# A nanobody against a probable nicotinate-nucleotide adenylyltransferase

The target was a probable nicotinate-nucleotide adenylyltransferase from Nitriliruptoria, possibly a single domain of the protein. Its site combined hydrophobic strand and helix residues with loops bearing polar and aromatic side chains.

Target sequence: MPARVGLLGGTFDPPHLGHLVVAESARVDLGLDEVRLLVAGDPWMKRTVGAPAHRVAMTRAAVAEDPHLSVDVRETARDGPTYTAQTLADLHADEPGTRWTFLLGADAVAALEQWHRPDDALAAAAFVAVTRPGHELHVAPRFADRVERLEVPRLEISSTDLRARYASGRSTRYLVPEAVDRYVRDHRLYVE

Starting nanobody (VHH): QVQLVESGGGLVQAGGSLRLSCAASGRNLSDYTIGWFRQAPGKEREFVAAIRWSDGITYYADSVKGRFTISRDNAKNTVYLQMNSLKPEDTAVYYCAARREDLLFSLGEEGFPYWGQGTQVTVSS

In silico complex, binder last:
């Protein structure tokens, strides 16, 4: 049986329970063997990575106790621009027996026509749009039968609000995993 | 949703300067990163600079570092790209783009669902 692996891309700055709930809900409901948190590798990441990348370390801490969740850092190591079509091609080359599922949100689905080589990306993986119950999903007509919808319990937790909480000393209890919270405090991240 | 309107493009001689503006409108702009991308004829679109609105952290492509400065004006909901020491290689259509934090996808240009219409910058030798 080929391995079935989900990919959940994000900045993870910091990662939080909202990310983990999406990852686990998708894993169970789609019958995946695992979900990898794909840490985004924007071109500007080269400028911000001089010591161990904090986003990678926090993401590893977030999933450390779950044997079904893992971290993929290939985009952070890549020179130049990062495109999902290329990332999926590289994954297929490295793990040719694996069936990939790419998990994305409604805003990303709505912009799919603007992606670099979107047809190549859609050919390389199953695309699943994760949504809140009762929310509409807008997919360009030419992609409508290529994107599956999945309703998950989506929490209203954001990394932006969390960074503001750390800067102001407000509680983050129950919004981030304890290991992530400890890492943030130990490294004095997000404080002014 | 976020709407973006660029301005300030034009023709400038090599070694000159130009300032681009990106007027942003929408709710909760502090949840966004605003970036500049450019596309020269026959080339793929490439990242230029970005600023995270919430804390002002800035990012630059290596090709523009030291010459370009991105900044924001919270009162005017506007992001600026100050371009100094311009070279003919900087000639391109410049696009302002916006992304919400926590979008579930790869970052690059695919991570920016909201785009302006672009403004032409031409650097003559």
């Amino acid at each position: 049986m080929p391995a079935r692996v989900g990919l959940l891309g994000g900045t993870f700055d910091p990662p939080h329970l909202g990310h983990l709930v999406v990852a686990e809900s998708a894993r169970v409901d789609l019958g995946l063997d695992e979900v990898r948190l794909l840490v985004a590798g924007d071109p500007w990441m080269k400028r911000t990575v001089g010591a161990p990348a904090h986003r990678v370390a926090m993401t590893r801490a977030a999933v450390a106790e779950d044997p079904h969740l893992s971290v993929d850092v290939r985009e952070t190591a890549r020179d130049g621009p990062t495109y999902t079509a290329q990332t999926l091609a590289d994954l297929h080359a490295d793990e040719p027996g694996t069936r990939w599922t790419f998990l994305l949100g409604a805003d990303a689905v709505a912009a799919l026509e603007q992606w670099h080589r979107p047809d190549d990306a859609l050919a390389a993986a199953a695309f699943v749009a994760v949504t809140r119950p009762g929310h509409e999903l807008h997919v360009a007509p030419r992609f409508a039968d290529r994107v599956e919808r999945l309703e998950v319990p989506r929490l209203e937790i954001s990394s932006t609000d969390l960074r503001a909480r750390y800067a102001s000393g407000r509680s983050t209890r129950y919004l981030v995993p304890e290991a992530v919270d400890r890492y943030v405090r130990d490294h004095r991240l997000y404080v002014e | 949703q976020v709407q973006l309107v660029e301005s300030g493009g034009g023709l400038v001689q090599a070694g000159g300067s130009l300032r681009l503006s990106c007027a942003a409108s929408g709710r909760n702009l502090s949840d966004y990163t605003i970036g500049w991308f450019r596309q020269a004829p026959g080339k793929e679109r490439e990242f230029v600079a970005a600023i995270r609105w919430s804390d002002g952290i800035t990012y630059y492509a290596d090709s523009v570092k030291g010459r370009f400065t991105i900044s924001r004006d919270n009162a005017k909901n506007t992001v600026y790209l100050q371009m100094n020491s311009l070279k003919p290689e900087d000639t391109a259509v410049y696009y302002c783009a916006a992304r919400r934090e926590d979008l579930l996808f790869s970052l690059g240009e695919e991570g920016f669902p909201y785009w302006g219409q672009g403004t032409q910058v031409t650097v003559s030798s």

Numbering runs sequentially along each chain rather than by an antibody scheme, and residues belong to the binder unless marked as the target's. All structures and binding effects came from evaluating computer-modelled complexes, and none was measured.

At the start, CDR3 made most of the contacts, with CDR2 and the framework alongside. Each variant was built from the best design so far, called the parent, and compared with it.

## CDR3 around target Glu75 and Thr84

The first variant combined Leu107Arg and Pro113Ala. Leu107 had rested against target Ala40 and Asp42, and Pro113 against target Asp107. The variant was predicted to engage the target more strongly than the starting design, and it became the parent. Arg107 lay along target Gly9, Gly10 and Ala40, forming a salt bridge to target Glu75 and a hydrogen bond to target Thr84, while Ala113 made only slight contact. Arginine's long reach to polar partners may have helped, though the swaps were not separated.

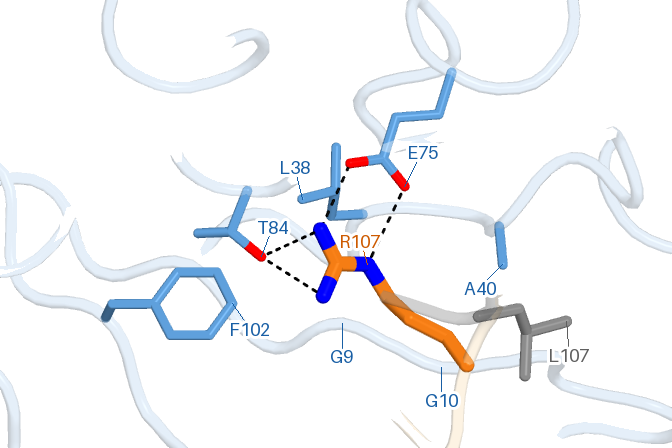
Leu107Arg near target Gly9, Glu75 and Thr84, with the old side chain gray, the new one orange and target residues blue. In every panel, a dashed line is a polar contact in that particular model; the text goes by what most predictions agree on, which may be fewer bonds.

Next came Arg99Asn, Leu104Asp, Arg107Lys and Tyr114Pro. Arg99 had touched target Trp44, Leu104 had met target His19 and Val22, Arg107 had bonded to target Glu75 and Thr84, and Tyr114 to target Asp107. For predicted binding, the set was detrimental. Lys107 kept both polar links, but Asn99 and Pro114 had no stable contacts and the binder shifted. Asp104 gained a backbone bond to target Gly105 yet sat beside target Asp107, so charge repulsion may have compounded the losses.

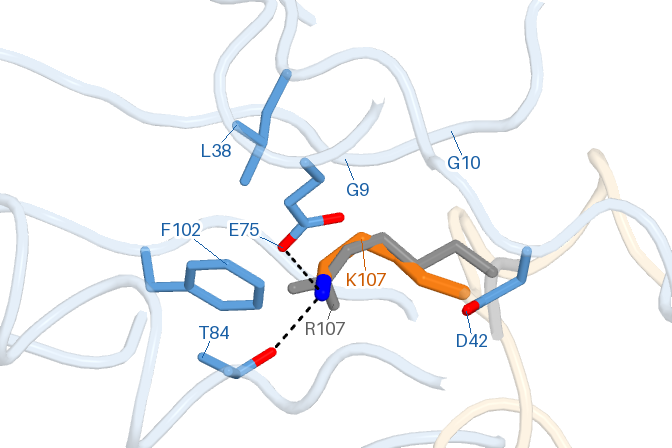
Arg107Lys among target Gly9, Leu38, Glu75 and Thr84.

Ser54Ile was paired with Glu110Asp. Ser54 had grazed target Thr160 and Arg163, while Glu110 had lain against target Tyr83 and hydrogen-bonded to target Thr84 and Trp115. This variant was expected to bind better, and both swaps were carried forward. Asp110 kept those partners and added a bond to the backbone of target His116, whereas Ile54 found no lasting contact. Framework Glu44 and Arg45 reached target Arg117 and Gln114, although Arg52 lost its salt bridge to target Asp13. The shorter acid plausibly fitted this spot more closely, but it was not tested alone.

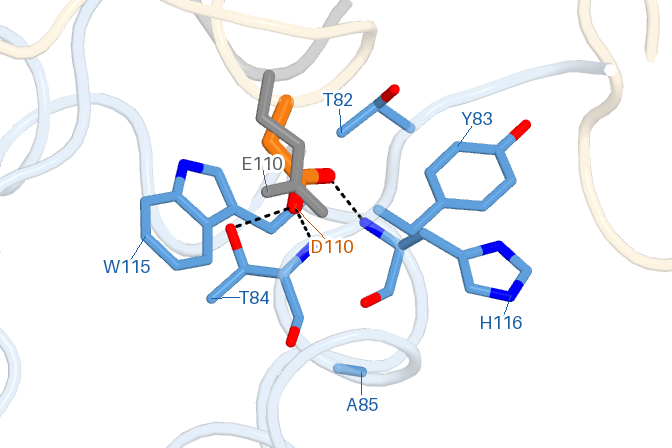
Glu110Asp beside target Tyr83, Thr84, Trp115 and His116.

## Along CDR3 and across to CDR2

Leu103Phe and Ser106Gly replaced a leucine that leaned on target Asp107 and a serine that brushed target Gly10 and Thr11. In the model, this variant engaged the target less strongly than the parent did. Phe103 moved in among target Leu8, His16, Gly18, His19 and Val22, while Leu104 lost target His19 and Phe105 lost target Leu8 and Val22. The new ring seemed to take over surface that its neighbours had already covered.

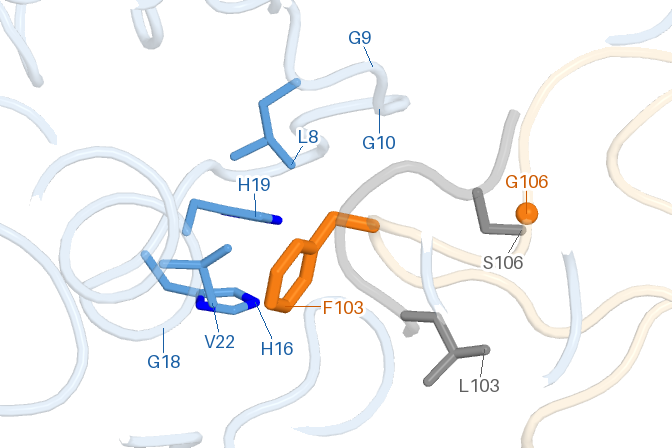
Leu103Phe and Ser106Gly near target Leu8, His19 and Val22, with the old binder laid onto the new pose.

Glu101Ala came with Asp110Phe. Glu101 had only skimmed target Trp44 and Met45, whereas Asp110 had hydrogen-bonded to target Thr84, Trp115 and His116. The pair was strongly detrimental to predicted binding. The binder could not be placed reliably, so no new contacts could be read. A phenyl ring cannot reproduce a carboxylate's hydrogen bonds, which made position 110 the likelier cause.

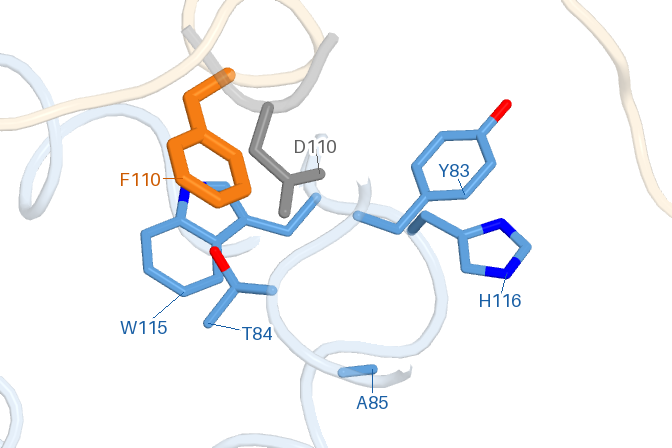
Asp110Phe with target Tyr83, Thr84, Trp115 and His116.

Another variant joined Tyr59Arg and Glu109Tyr. Tyr59 had rested on target Pro43 and Trp44, and Glu109 on target Pro81 and Tyr83 while bonding to the backbone of target Thr82. It was computed to bind worse. Arg59 kept its neighbours and added a bond to the backbone of target Pro43. Tyr109 retained the main-chain link to target Thr82 but lacked the side-chain one, and Gly108 lost its bond to target Asp42. These losses may have outweighed the gain.

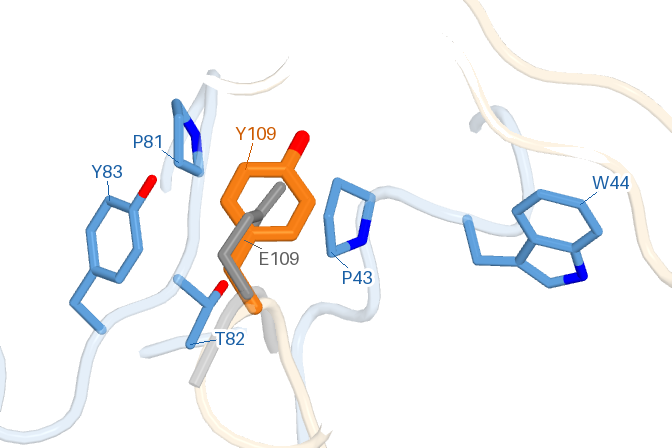
Glu109Tyr near target Pro81, Thr82 and Tyr83.

Leu103His and Asp110Leu altered the contact with target Asp107 and the hydrogen-bond network around target Thr84. The variant was predicted to engage the target far less strongly than the parent did. His103 hardly reached target Asp107, and Leu110 lay on target Pro81 and Tyr83 without hydrogen bonds. The binder shifted and lost its framework links to target Gln114 and Arg117. Although Glu109 took over bonding to target Thr84, the result again suggested a need for an acid at 110.

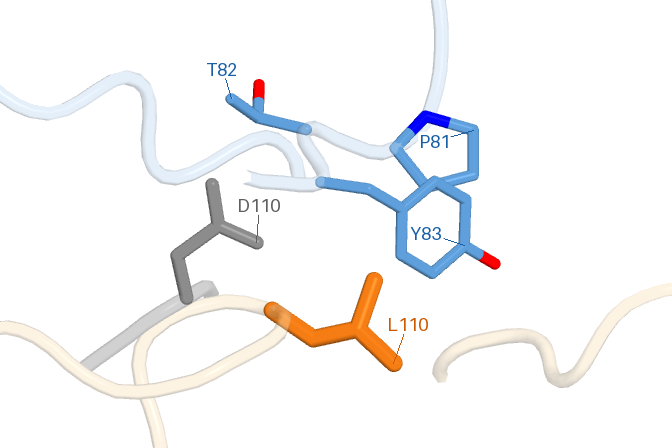
Asp110Leu beside target Pro81, Thr82 and Tyr83, with the old binder superimposed on the new pose.

Arg107Leu, made alone, replaced the arginine that bonded to target Glu75 and Thr84. For modelled binding, the swap was highly detrimental. Leucine nestled against target Leu38, Glu75, Thr84, Thr87 and Phe102, but both polar links vanished and Leu104 left target Val22. In this parent, hydrophobic contact apparently could not make up for leaving target Glu75 without its charged partner.

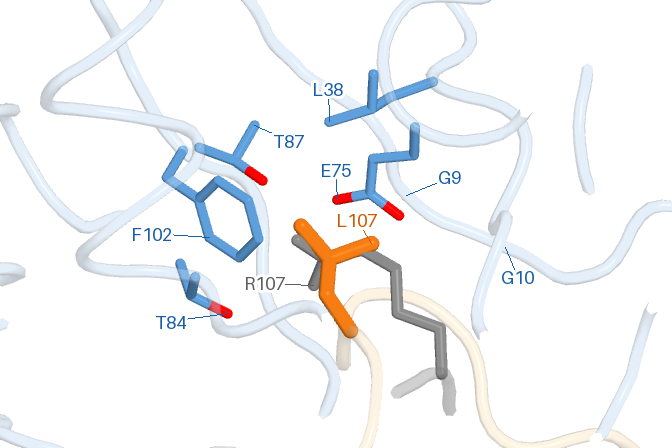
Arg107Leu among target Leu38, Glu75, Thr84, Thr87 and Phe102.

## The flanks near target Trp44

Tyr59His, Glu101Val, Glu109Leu and Asp110Glu were made together. Tyr59 had touched target Pro43 and Trp44, Glu101 had grazed target Trp44 and Met45, and the acids at 109 and 110 had bonded to target Thr82 and Thr84, respectively. The variant was expected to bind worse. His59 kept only target Trp44, Val101 had no stable partner, and Leu109 touched target Trp44 and Pro81 without the bonds to target Thr82. Glu110 still held target Thr84 but not His116. Several small losses probably accumulated.

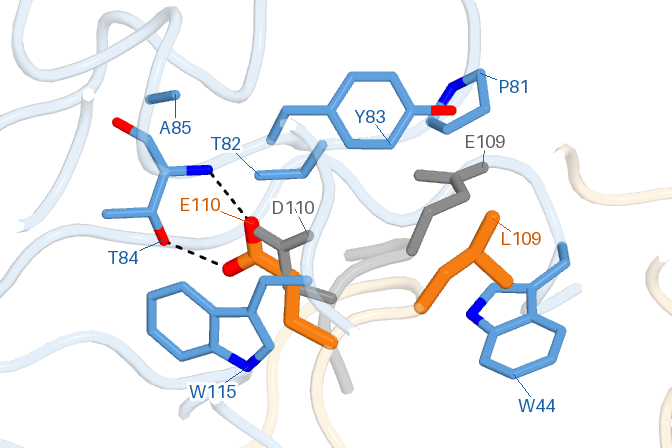
Asp110Glu and Glu109Leu with target Trp44, Pro81, Thr84 and Trp115.

Arg52Leu and Glu101Ile replaced an arginine lying on target Thr48 and the glutamate near target Trp44 and Met45. Predicted engagement was weaker than the parent's. Leu52 merely brushed target Arg47, as Ile101 did target Thr160, and Glu109 lost its bonds to target Thr82. Both hydrophobic side chains probably remained too exposed to repay the loss of well-solvated charged ones.

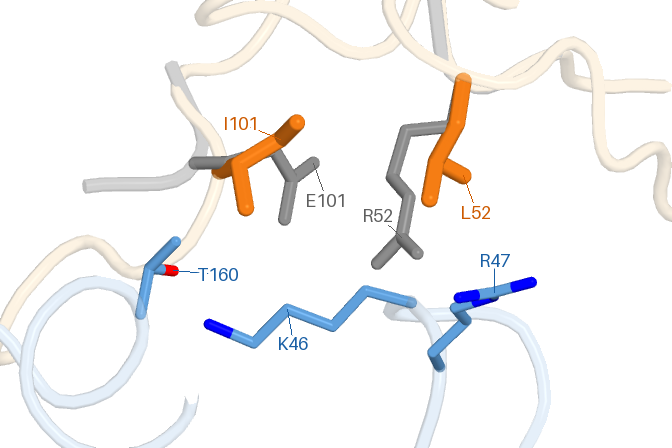
Arg52Leu and Glu101Ile near target Lys46, Arg47 and Thr160, with the old binder overlaid on the new pose.

## The middle of CDR3

Ser106Gly was then made alone, at the serine that lightly touched target Gly10 and Thr11. It was strongly detrimental to computed binding. Glycine kept the same faint contacts, so the local picture did not explain the drop. Farther away, Arg99 left target Trp44 and Glu109 loosened from target Pro81 and Thr82, hinting that serine had supported this parent's loop shape.

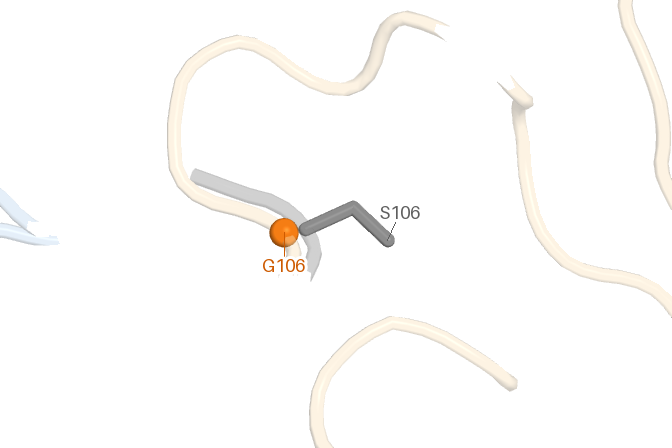
Ser106Gly, with no target residue close enough to be drawn.

Leu103Phe was also made alone, at the leucine resting on target Asp107. This variant was predicted to bind about equally, and the parent was retained. Phe103 stayed against target Asp107 instead of moving toward target Leu8 and Val22 as it had alongside Gly106. An acidic neighbour presumably had little preference between two hydrophobic side chains.

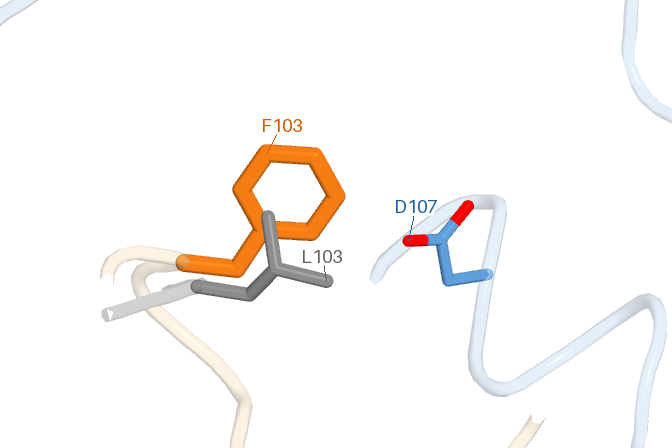
Leu103Phe beside target Asp107.

The next variant combined Leu103Phe, Ser106Gly, Arg107Leu and Glu109Ile. Leu103 had touched target Asp107, Ser106 had skimmed target Gly10 and Thr11, Arg107 had paired with target Glu75, and Glu109 had bonded to target Thr82. In the model, it engaged the target more strongly than the parent did, and all four swaps were carried forward.

The binder shifted. Phe103 settled against target Leu8, His19 and Val22, while Leu107 met target Leu38, Thr87 and Phe102 and bonded through its backbone to target Thr84. Gly106 made only light contacts, Ile109 kept the main-chain bond to target Thr82, and Leu104 gained one to target Gly9. The framework links to target Gln114 and Arg117 were lost.

Individually, two of these swaps had been very harmful in the predictions and one neutral, while Glu109Ile was never tried alone. Glycine's backbone freedom may have allowed a loop arrangement that paid off only with the accompanying hydrophobic residues.

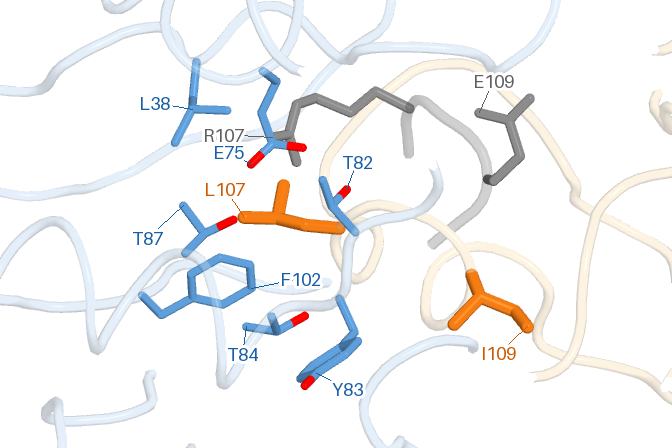
Arg107Leu and Glu109Ile among target Leu38, Thr82, Thr84 and Phe102, with the old binder laid onto the new pose.

## CDR2 and the polar patch around target Ser159

Ile54Ser restored the original residue where isoleucine had come to rest on target Thr160. For predicted binding, the swap was beneficial, and it was kept. Ser54 hydrogen-bonded to target Arg163, which gained contact with Arg52 and gave up a salt bridge to Glu101. A small hydroxyl probably suited this charged edge better in the shifted pose.

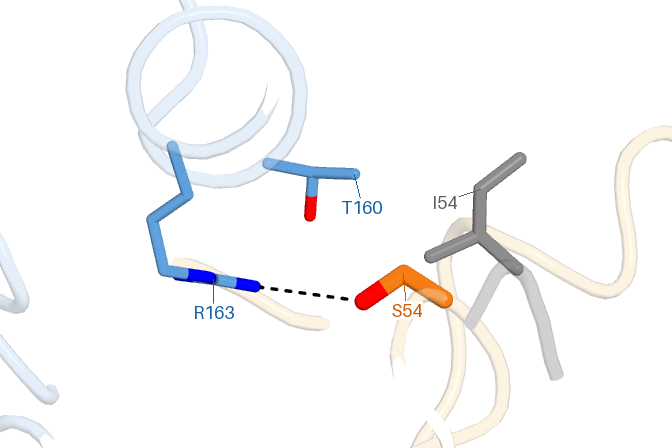
Ile54Ser beside target Thr160 and Arg163.

Tyr59Thr removed a ring that lay against target Trp44, Met45 and Thr48. The variant was expected to bind about as well as the parent, which stayed in place. Thr59 touched target Pro43 and Trp44 and bonded to the latter's backbone, perhaps offsetting the lost aromatic surface.

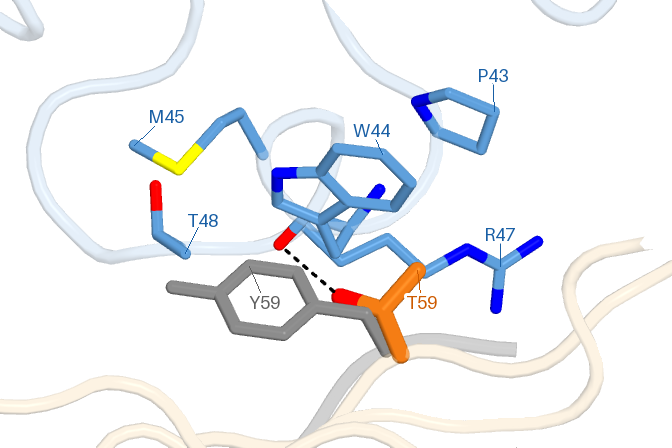
Tyr59Thr near target Pro43, Trp44, Met45 and Thr48.

Asp102Ile was combined with Gly108Val. Asp102 had hydrogen-bonded to target Thr11, His16, His19 and Ser159, while Gly108 had grazed target Asp42 and Thr82. Predicted engagement was far weaker than the parent's, and no dependable pose emerged. Isoleucine's side chain cannot accept hydrogen bonds and valine may have strained the loop, so either swap could have been responsible.

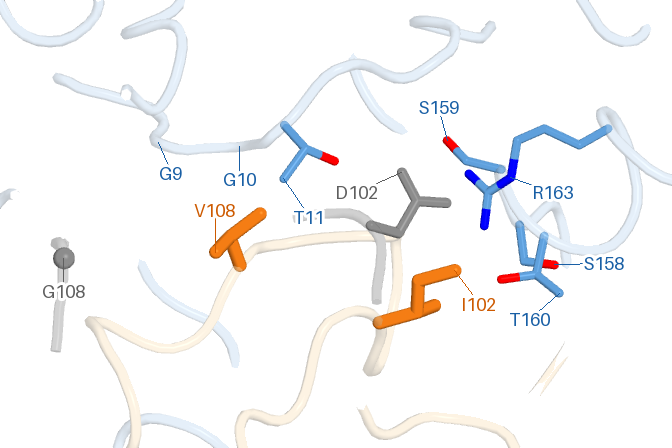
Asp102Ile and Gly108Val with target Thr11, Ser158, Ser159 and Arg163.

Tyr59Gln and Asp102Tyr changed the ring on target Trp44, Met45 and Thr48 and the acid held by target His16, His19 and Ser159. For computed binding, the pair was severely detrimental. Gln59 touched target Pro43 and Trp44, but Tyr102 only leaned on target Ser158, with the hydrogen bonds gone, and Phe103 lost target Leu8 and His19. Since position 59 had tolerated threonine, the likelier cause was a bulky ring in a polar niche suited to aspartate.

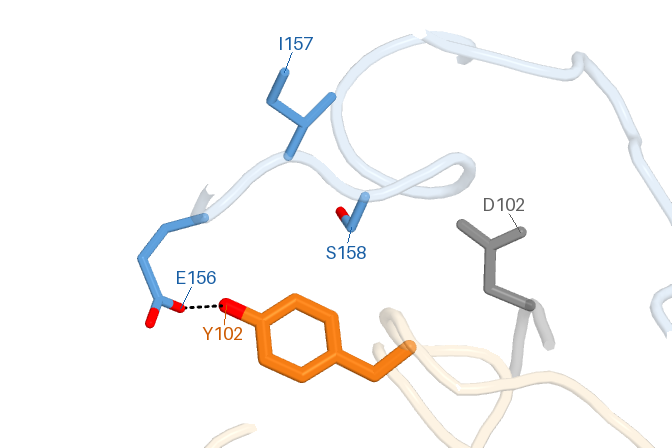
Asp102Tyr near target Glu156, Ile157 and Ser158, with the old binder superimposed on the new pose.

## The interface as a whole

The best design was the Ile54Ser variant, predicted to bind far better than the starting nanobody and with a confidently modelled interface. Its net changes were Leu103Phe, Ser106Gly, Glu109Ile, Glu110Asp and Pro113Ala, since positions 54 and 107 had returned to their original residues.

Final sequence: QVQLVESGGGLVQAGGSLRLSCAASGRNLSDYTIGWFRQAPGKEREFVAAIRWSDGITYYADSVKGRFTISRDNAKNTVYLQMNSLKPEDTAVYYCAARREDFLFGLGIDGFAYWGQGTQVTVSS

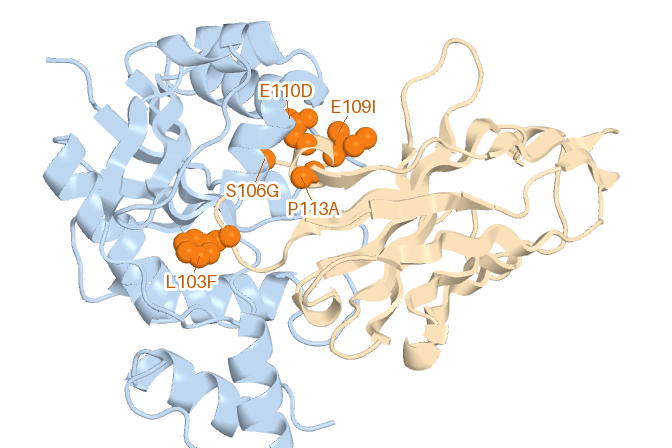
The final complex, with the target pale blue, the binder pale orange and side chains that differ from the start as orange spheres.

The predictions favored a hydrophobic CDR3 centre between two short acids. Asp102 bonded to target His16, His19 and Ser159, and Asp110 to target Thr84, Trp115 and His116. Between them, Phe103, Leu104, Phe105 and Leu107 covered the surface formed by target Leu8, Val22, Leu38, Ala40 and Phe102, helped by backbone bonds from positions 104, 107 and 109. Phe47, Tyr59, Arg99 and Phe112 gathered around target Trp44, where position 59 also accepted threonine, and a small polar residue was preferred at 54.

The predictions disfavored every variant that put a hydrophobic or aromatic residue at 102 or 110, as well as those with an acid at 104 or hydrophobic residues at 52 and 101, although all of these carried more than one swap. Positions 106 and 107 depended on context: serine and arginine suited the earlier pose, while glycine and leucine were favored together with Phe103 and Ile109. On this evidence, those four residues were best kept as a set.